# Side-chain requirements for an antibody against a bacterial DUF1499 protein

The surface covered by the antibody Fv consisted mostly of loops, with one arginine contributed by a helix. It belonged to a bacterial DUF1499 domain-containing protein and centred on a short polar stretch bearing aspartate, serine, lysine and tyrosine. All structures were computed, so every effect on binding is a prediction rather than a measurement.

Target sequence: MRQGLFASPRPDNLGLHDGMLAPAPSTPNGVSSQATDSKHYVAPLPMPQDCCVSAMEKLHGIIESMGHAEIVSEDGGYLHAEFHTPVLGFVDDVEIVCNEEEGVCHVRSVSRRGHSDLGKNRQRVEDIRQRLEGWGYCS

Starting Fv: VH: QVQLVQSGAEVKKPGASVKVSCKAFGYTFTGYAMHWVRQAPGQGLEWVGWIMGADGVSNYAQKFQGRVTMTRDTSISTAYMELSRLRSDDTAVYYCARENLLLNAFDIWGQGTMVTVSS VL: DIQMTQSPSSVSASVGDRVTIACRASESIDSFLNWYQQRPGKAPQLLIYAASNLHSGVPSRFSGSGSGTDFTLTINSLQPEDFATYYCQQGFGEPLTFGGGTKLEIK

Folding the sequences together gives this model.
């Protein structure tokens, strides 16, 4: 599927910066588990067995199963995926970094365009969380 | 329908602590942040802080740091605010308020809990 | 911290009047400005979010405008139930802060 005519280019602030994900934008079109304000804060993802390798393997599978997603880079305990809408070519960036010291995977989900995402990024993180928790019982 | 129901009025002496409860009905408690806002008699509204329903992470206004503790019990959909080392200027109505994260506003408020600190 | 200044602190008006209440932020808050109504002895209730959007169930005689630092709440054709205290609140940055309130009284 070709990228939509109006898709925004890949942002320059992706990846880790001093071990941390980029801040959420000031607008309500993103969430981050490293944000300090209620508007952007989302709980981090659990780390199964307190192991980054295990967590990343499960997250890779979950993201590929969600449809409209493409894992763009994956390195050590870091993962970046692009989520596309097939109709309009809008792109949301999901980044996950596992932190064994904290025992969680930090997550950032941000839309490249718009002032508001209508709660889409928060819902996506919660969907990933539910799938991650479900793997413990019925995989 | 959606509502927040708070514990009853409290009368305390200076130096004591108070713990106010806020029980949520009609929505998924863990999906929202709960804020606390107080109002001294005849005064305006003052933000105290918030707690995230899902994981209990909280943040407090600097003025209350070290004296306030927010907790929650997800099994009964209840948030708590405990304020310690009370003084007379803590006398206020304490409200819990749900932040609707799509609106970025407090769309549901509890009825308020009057806390009176008298020496 | 972002300071919110409301004016006037009180206003007397008659049923049917048009009233305008101002709210100013000490630094830009984009459009993250909410308005609440508080009737005597009651909790505040959300009227307007994101500067200009009416909350569900709020009568169309209420409207909000502004962005950046200067915001307005307008009440057209006042009704008896509108006599209350009105607060603006910025949701841009923590600590979240409220204006000092505007008490709307019957003349």
């Amino acid at each position: 599927m070709r990228q939509g005519l109006f898709a925004s280019p890949r942002p320059d602030n992706l990846g880790l910066h001093d071990g941390m994900l980029a801040p959420a934008p000031s607008t309500p079109n993103g969430v981050s588990s490293q944000a300090t304000d209620s508007k952007h804060y989302v709980a981090p993802l659990p780390m199964p067995q307190d192991c980054c390798v295990s967590a990343m393997e499960k997250l890779h599978g979950i993201i590929e199963s969600m449809g409209h997603a493409e894992i763009v880079s994956e390195d050590g305990g870091y993962l970046h995926a692009e989520f596309h809408t097939p109709v309009l070519g809008f792109v949301d960036d999901v980044e996950i970094v596992c932190n064994e010291e904290e025992g969680v995977c930090h997550v950032r989900s941000v839309s490249r365009r718009g002032h508001s995402d209508l709660g889409k990024n928060r819902q996506r993180v919660e969907d990933i969380r539910q799938r991650l928790e479900g793997w413990g019982y019925c995989s | 329908q959606v509502q927040l129901v708070q514990s009853g009025a409290e009368v305390k002496k200076p130096g004591a602590s108070v713990k106010v409860s806020c029980k949520a009905f009609g929505y998924t408690f863990t999906g929202y942040a709960m804020h606390w806002v107080r109002q001294a008699p005849g005064q305006g509204l003052e933000w105290v802080g918030w707690i995230m329903g899902a994981d209990g992470v909280s943040n407090y206004a600097q003025k209350f740091q070290g004296r306030v503790t927010m907790t929650r019990d997800t099994s009964i959909s209840t948030a708590y605010m405990e304020l310690s080392r009370l003084r007379s200027d803590d006398t206020a109505v304490y409200y819990c308020a749900r932040e609707n994260l799509l609106l970025n506003a407090f769309d549901i408020w509890g009825q308020g809990t009057m806390v009176t600190v008298s020496s | 911290d972002i300071q919110m200044t409301q004016s006037p602190s009180s206003v007397s008006a008659s049923v049917g009047d048009r009233v305008t209440i101002a709210c100013r932020a000490s630094e830009s808050i984009d459009s993250f400005l909410n308005w609440y109504q508080q009737r005597p002895g009651k909790a505040p209730q959300l009227l307007i979010y994101a500067a200009s959007n009416l909350h569900s169930g709020v009568p169309s005689r209420f409207s909000g405008s502004g962005s950046g630092t200067d915001f307005t709440l307008t009440i057209n054709s006042l009704q008896p139930e509108d006599f209350a205290t009105y607060y603006c609140q910025q949701g841009f940055g923590e600590p979240l802060t409220f204006g000092g309130g505007t008490k709307l009284e019957i003349k």

Numbering runs sequentially along each chain rather than by an antibody scheme. Antibody residues are labelled heavy or light.

## 1. Light F92Q

Light Phe92, in CDR-L3, hydrogen-bonded through its backbone to target Lys39. With glutamine there, the variant ranked about level with the starting design and was not kept. The bond persisted, as expected of a main-chain contact, although light Phe32 no longer rested against the lysine.

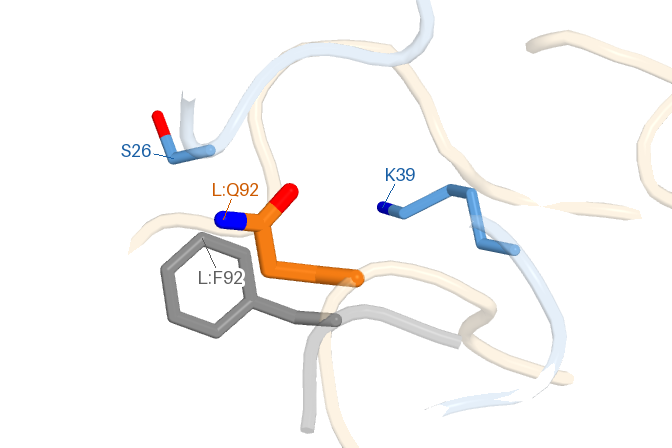
Light F92Q near target Ser26 and Lys39, with the old side chain gray, the new one orange and target residues blue. Dashes in these pictures mark polar contacts in a single prediction; the discussion ignores those that don't recur across predictions.

## 2. Light E94I

Light Glu94 lay against target Asp37 and hydrogen-bonded to the backbone of target Ser38. The predicted effect of isoleucine was strongly negative. No reliable binding arrangement emerged, plausibly because a hydrocarbon side chain cannot accept that hydrogen bond.

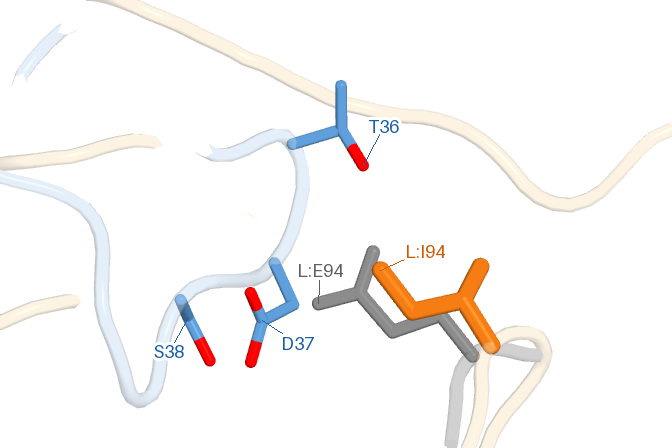
Light E94I overlaid on the earlier pose, beside target Thr36, Asp37 and Ser38.

## 3. Heavy W50E and light D30H

Heavy Trp50, in CDR-H2, covered target Asp37, Ser38 and Tyr41, while light Asp30 only grazed target His115. The double variant ranked far lower and could not be placed with confidence. Exchanging a broad ring for a carboxylate beside an aspartate seemed the likelier cause, but the substitutions were not separated.

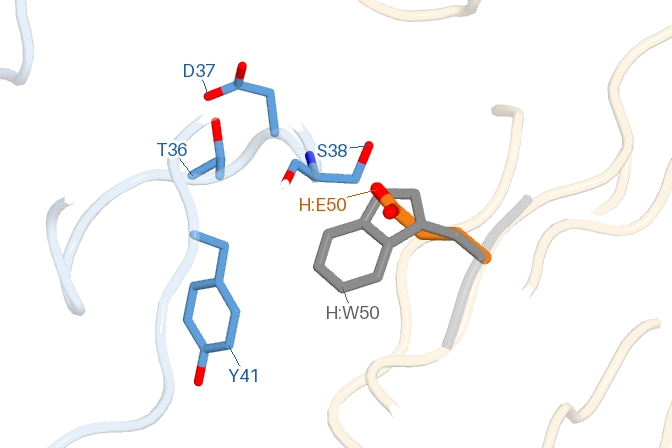
Heavy W50E overlaid on the earlier pose, near target Asp37, Ser38 and Tyr41.

## 4. Heavy H35Y

Tyrosine replaced heavy His35, a CDR-H1 residue hydrogen-bonded to target Ser38. This variant was expected to be a much weaker binder. Its position on the target was uncertain; the longer phenol probably could not fit where the imidazole had met the serine.

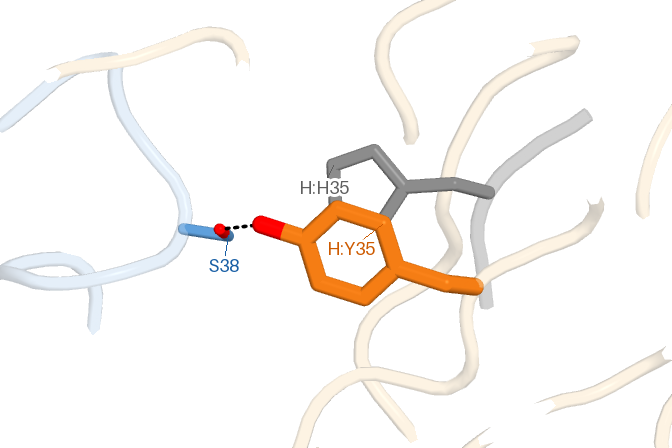
Heavy H35Y with target Ser38.

## 5. Heavy N59Y

Heavy Asn59 formed a hydrogen bond with the backbone of target Thr36. With tyrosine in its place, the modelled interface deteriorated sharply, leaving no dependable pose. A short amide may have suited a main-chain partner that a bulky ring would overshoot.

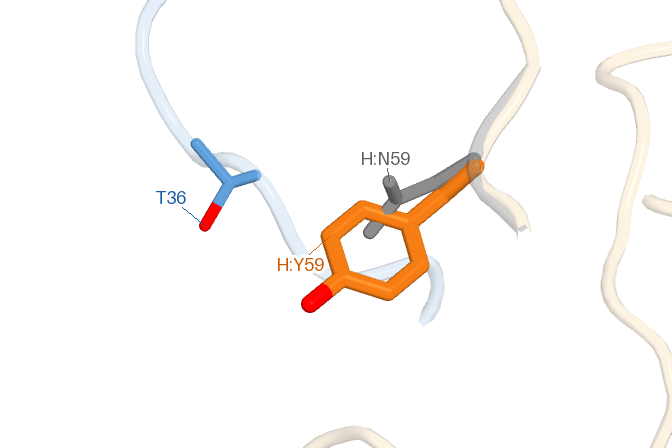
Heavy N59Y superimposed on the earlier pose, beside target Thr36.

## 6. Heavy E99Y and L101D

In CDR-H3, heavy Glu99 hydrogen-bonded to target Ser38 and heavy Leu101 leaned on target Arg122. Substituting both had a negative predicted effect.

Heavy Asp101 formed a salt bridge with the arginine, both new residues touched target Lys39, and heavy Leu102 reached target Leu118. However, the bond to the serine disappeared, and heavy Asn104 and light Phe32 lost contact with the lysine. These losses apparently outweighed the new charge pair.

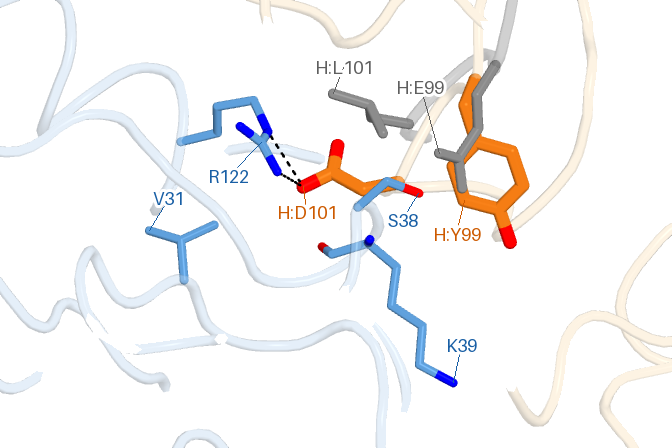
Heavy E99Y and L101D with target Ser38, Lys39 and Arg122.

## 7. Heavy E99D and light F32Y

This variant shortened heavy Glu99, a partner of target Ser38, and added a hydroxyl to light Phe32, which contacted target Pro28 and Lys39. It ranked lower, and its contacts could not be assigned reliably. Aspartate may have fallen short of the serine, although the tyrosine could also have contributed.

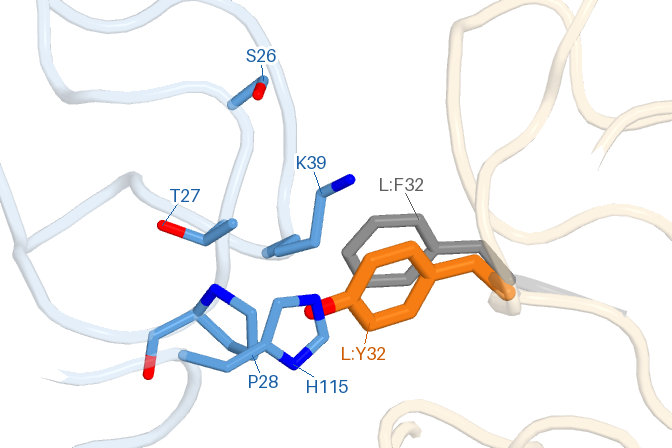
Light F32Y overlaid on the earlier pose, near target Pro28, Lys39 and His115.

## 8. Light G91D and F92W

Light Gly91 and Phe92 each made a backbone hydrogen bond to target Lys39. Their joint replacement ranked higher than the starting design and became the running best.

Both bonds survived, and light Trp92 added packing against target Ser26, while light Phe32 lost contact with the lysine. The larger ring may have helped, as may an acid near the lysine, though no salt bridge was seen. Neither substitution was tested alone.

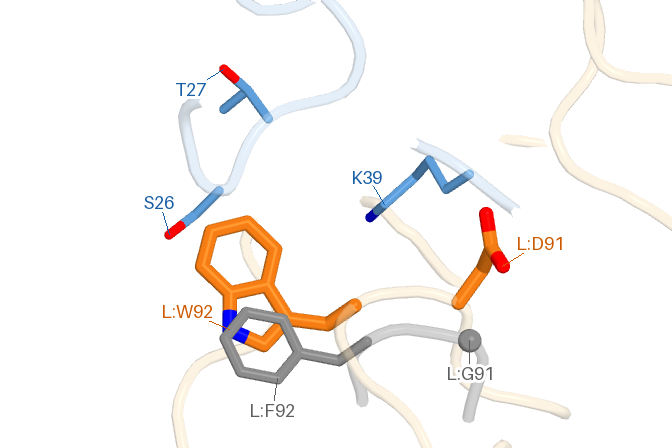
Light G91D and F92W with target Ser26, Thr27 and Lys39.

## 9. Light F32L and G93S

Light Phe32, in CDR-L1, now rested on target Thr27 and Pro28, whereas light Gly93 had no persistent target contact. With leucine and serine introduced, the modelled interface improved, and both were carried forward.

Light Leu32 retained only the proline contact, light Ser93 found no steady partner, and light Asp91 lost its backbone bond to target Lys39. The contacts did not explain the gain.

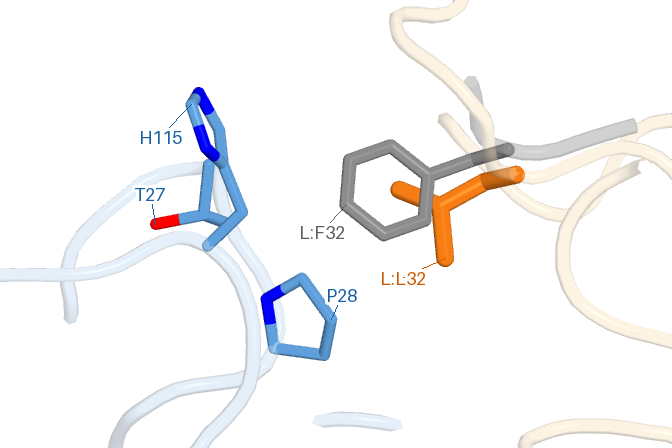
Light F32L with target Thr27, Pro28 and His115.

## 10. Heavy E99T

Heavy Glu99, still bonded to target Ser38, was changed alone to threonine. The variant ranked far below the running best and had no well-defined pose. Together with the tyrosine and aspartate variants, this suggested that the position needed both the reach and the carboxylate of glutamate.

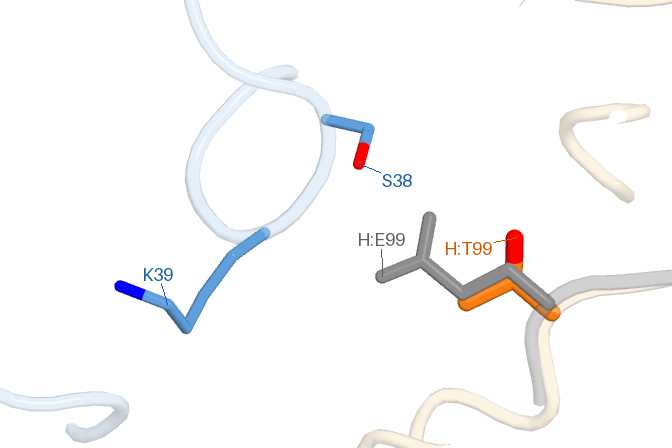
Heavy E99T superimposed on the earlier pose, beside target Ser38 and Lys39.

## 11. Heavy L102Q

Heavy Leu102 made only glancing contact with target Leu118 and Gly119. The predicted effect of glutamine was neutral, so the running best stood. The new side chain settled against target Leu118, suggesting a peripheral position that tolerated a polar group without benefiting from it.

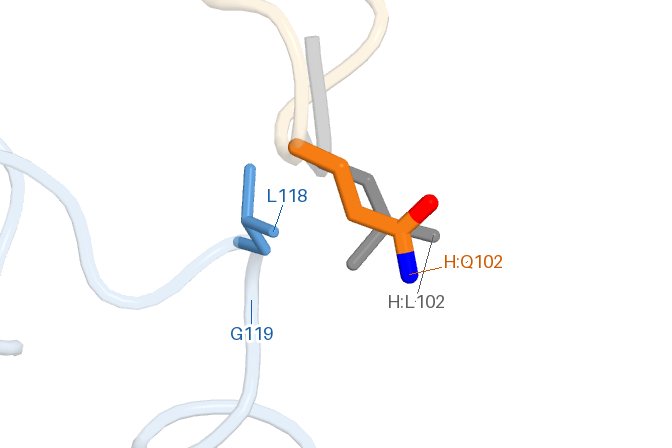
Heavy L102Q with target Leu118 and Gly119.

## 12. Heavy W50L and L102E

Heavy Trp50 spanned target Asp37, Ser38 and Tyr41, and heavy Leu102 brushed target Leu118 and Gly119. Replacing both was expected to give a far weaker binder. The complex could not be modelled convincingly. Leucine's hydrophobicity was perhaps no substitute for the flat indole, although the added charge may also have mattered.

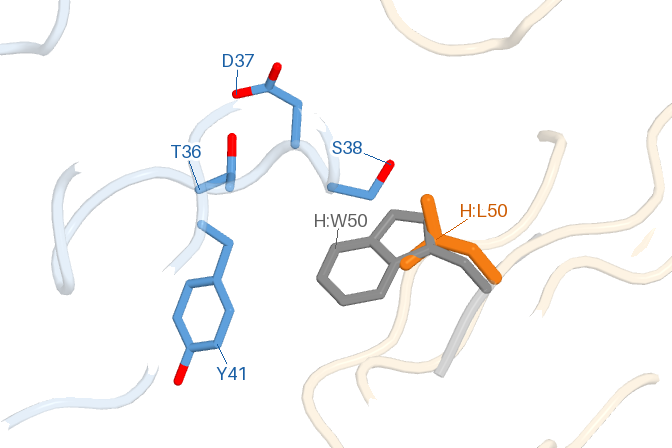
Heavy W50L overlaid on the earlier pose, near target Asp37, Ser38 and Tyr41.

## 13. Heavy A33Y and M52H

Heavy Ala33 just reached target Ser38, and heavy Met52 lay against target Tyr41. The modelled interface deteriorated greatly when both were substituted, and no trustworthy pose remained. Tyrosine may have crowded the serine, or histidine may have fitted the target's ring less well than flexible methionine.

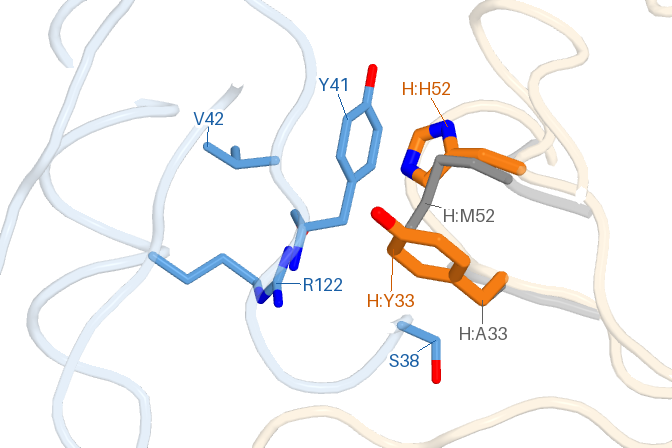
Heavy A33Y and M52H superimposed on the earlier pose, near target Ser38, Tyr41 and Arg122.

## 14. Heavy W50Q and N104V

Glutamine replaced heavy Trp50 over target Asp37, Ser38 and Tyr41, while valine replaced heavy Asn104 against target Lys39. The predicted effect was large and negative, with the antibody's placement unresolved. Loss of the indole was again a plausible cause, though inseparable from the second substitution.

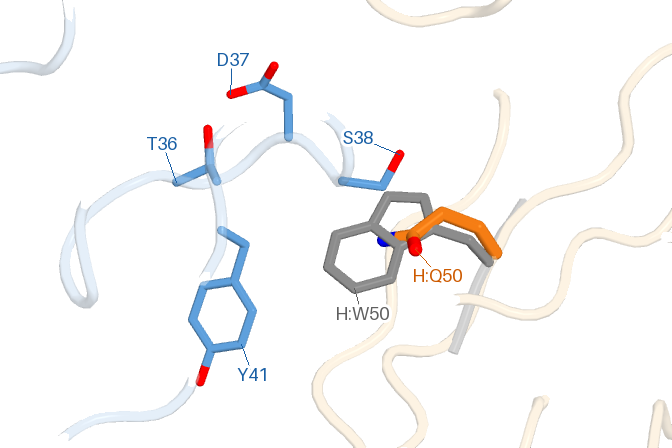
Heavy W50Q overlaid on the earlier pose, beside target Asp37, Ser38 and Tyr41.

## 15. Heavy L101F

Heavy Leu101 sat against target Arg122. The phenylalanine variant was expected to be a stronger binder and became the running best. Its partner was unchanged, but an aromatic face can lie along arginine's guanidinium group, so broader packing or a cation–π interaction was a reasonable explanation.

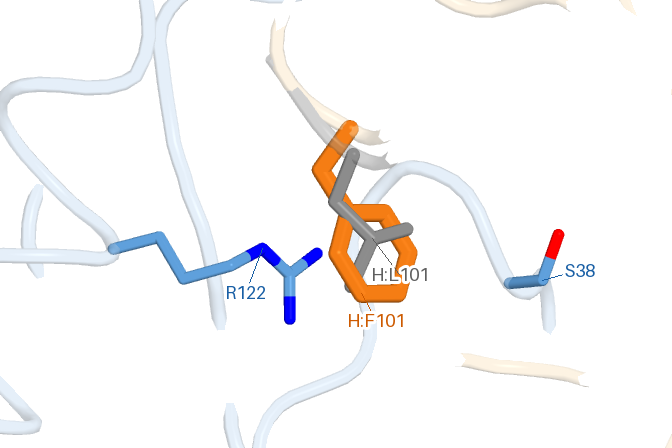
Heavy L101F with target Ser38 and Arg122.

## 16. Heavy H35E and W50Y

Heavy His35 hydrogen-bonded to target Ser38, which heavy Trp50 covered along with target Asp37 and Tyr41. Changing both produced a variant that ranked much lower, with no credible pose. Keeping an aromatic ring did not suffice in this pairing, perhaps because neighbouring contacts to the serine were disturbed together.

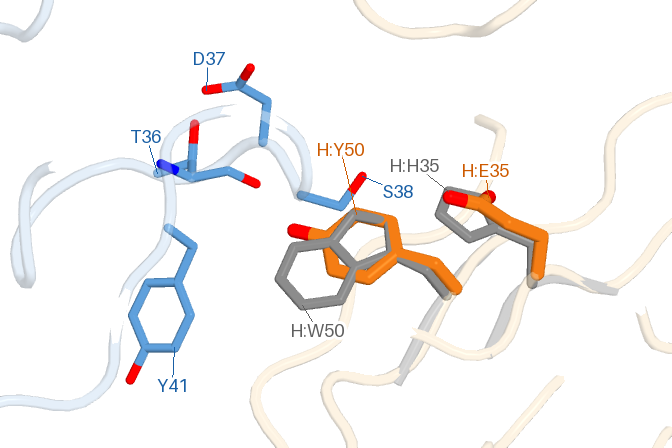
Heavy H35E and W50Y superimposed on the earlier pose, near target Asp37, Ser38 and Tyr41.

## The resulting design and the target's preferences

Variant 15 was the best overall, carrying heavy L101F and light F32L, G91D, F92W and G93S. It ranked far higher than the starting design, and its interface was predicted with confidence.

Final Fv: VH: QVQLVQSGAEVKKPGASVKVSCKAFGYTFTGYAMHWVRQAPGQGLEWVGWIMGADGVSNYAQKFQGRVTMTRDTSISTAYMELSRLRSDDTAVYYCARENFLLNAFDIWGQGTMVTVSS VL: DIQMTQSPSSVSASVGDRVTIACRASESIDSLLNWYQQRPGKAPQLLIYAASNLHSGVPSRFSGSGSGTDFTLTINSLQPEDFATYYCQQDWSEPLTFGGGTKLEIK

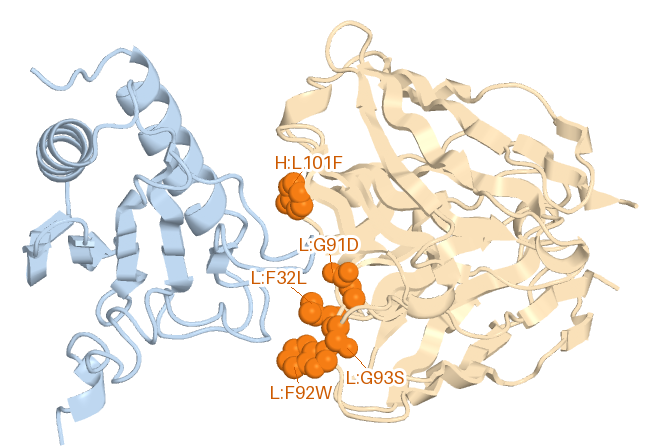
The final complex, with the target pale blue, the antibody pale orange and side chains differing from the start shown as orange spheres.

The predictions favored a closely fitted polar core around target Ser38, with hydrogen bonds from heavy His35, heavy Glu99 and light Glu94, the last despite its proximity to the like charge of target Asp37. The small amide of heavy Asn59 held the backbone of target Thr36. Heavy Trp50 supplied a broad aromatic cover, while heavy Met52, Asp55 and Val57 surrounded target Tyr41.

Gains came around that core. The clearest preference was for phenylalanine at heavy 101, facing target Arg122. Light Trp92, against target Ser26 and Thr27, and light Leu32, finally against target Pro28 and Lys39, were supported only as members of pairs. Heavy 102 accepted leucine or glutamine.

The models disfavored shortening, enlarging or removing the polar groups of the core, as well as every variant lacking heavy Trp50, although it was never replaced alone. They favored preserving the contacts from target Thr36 to Tyr41 and adjusting the packing on either side.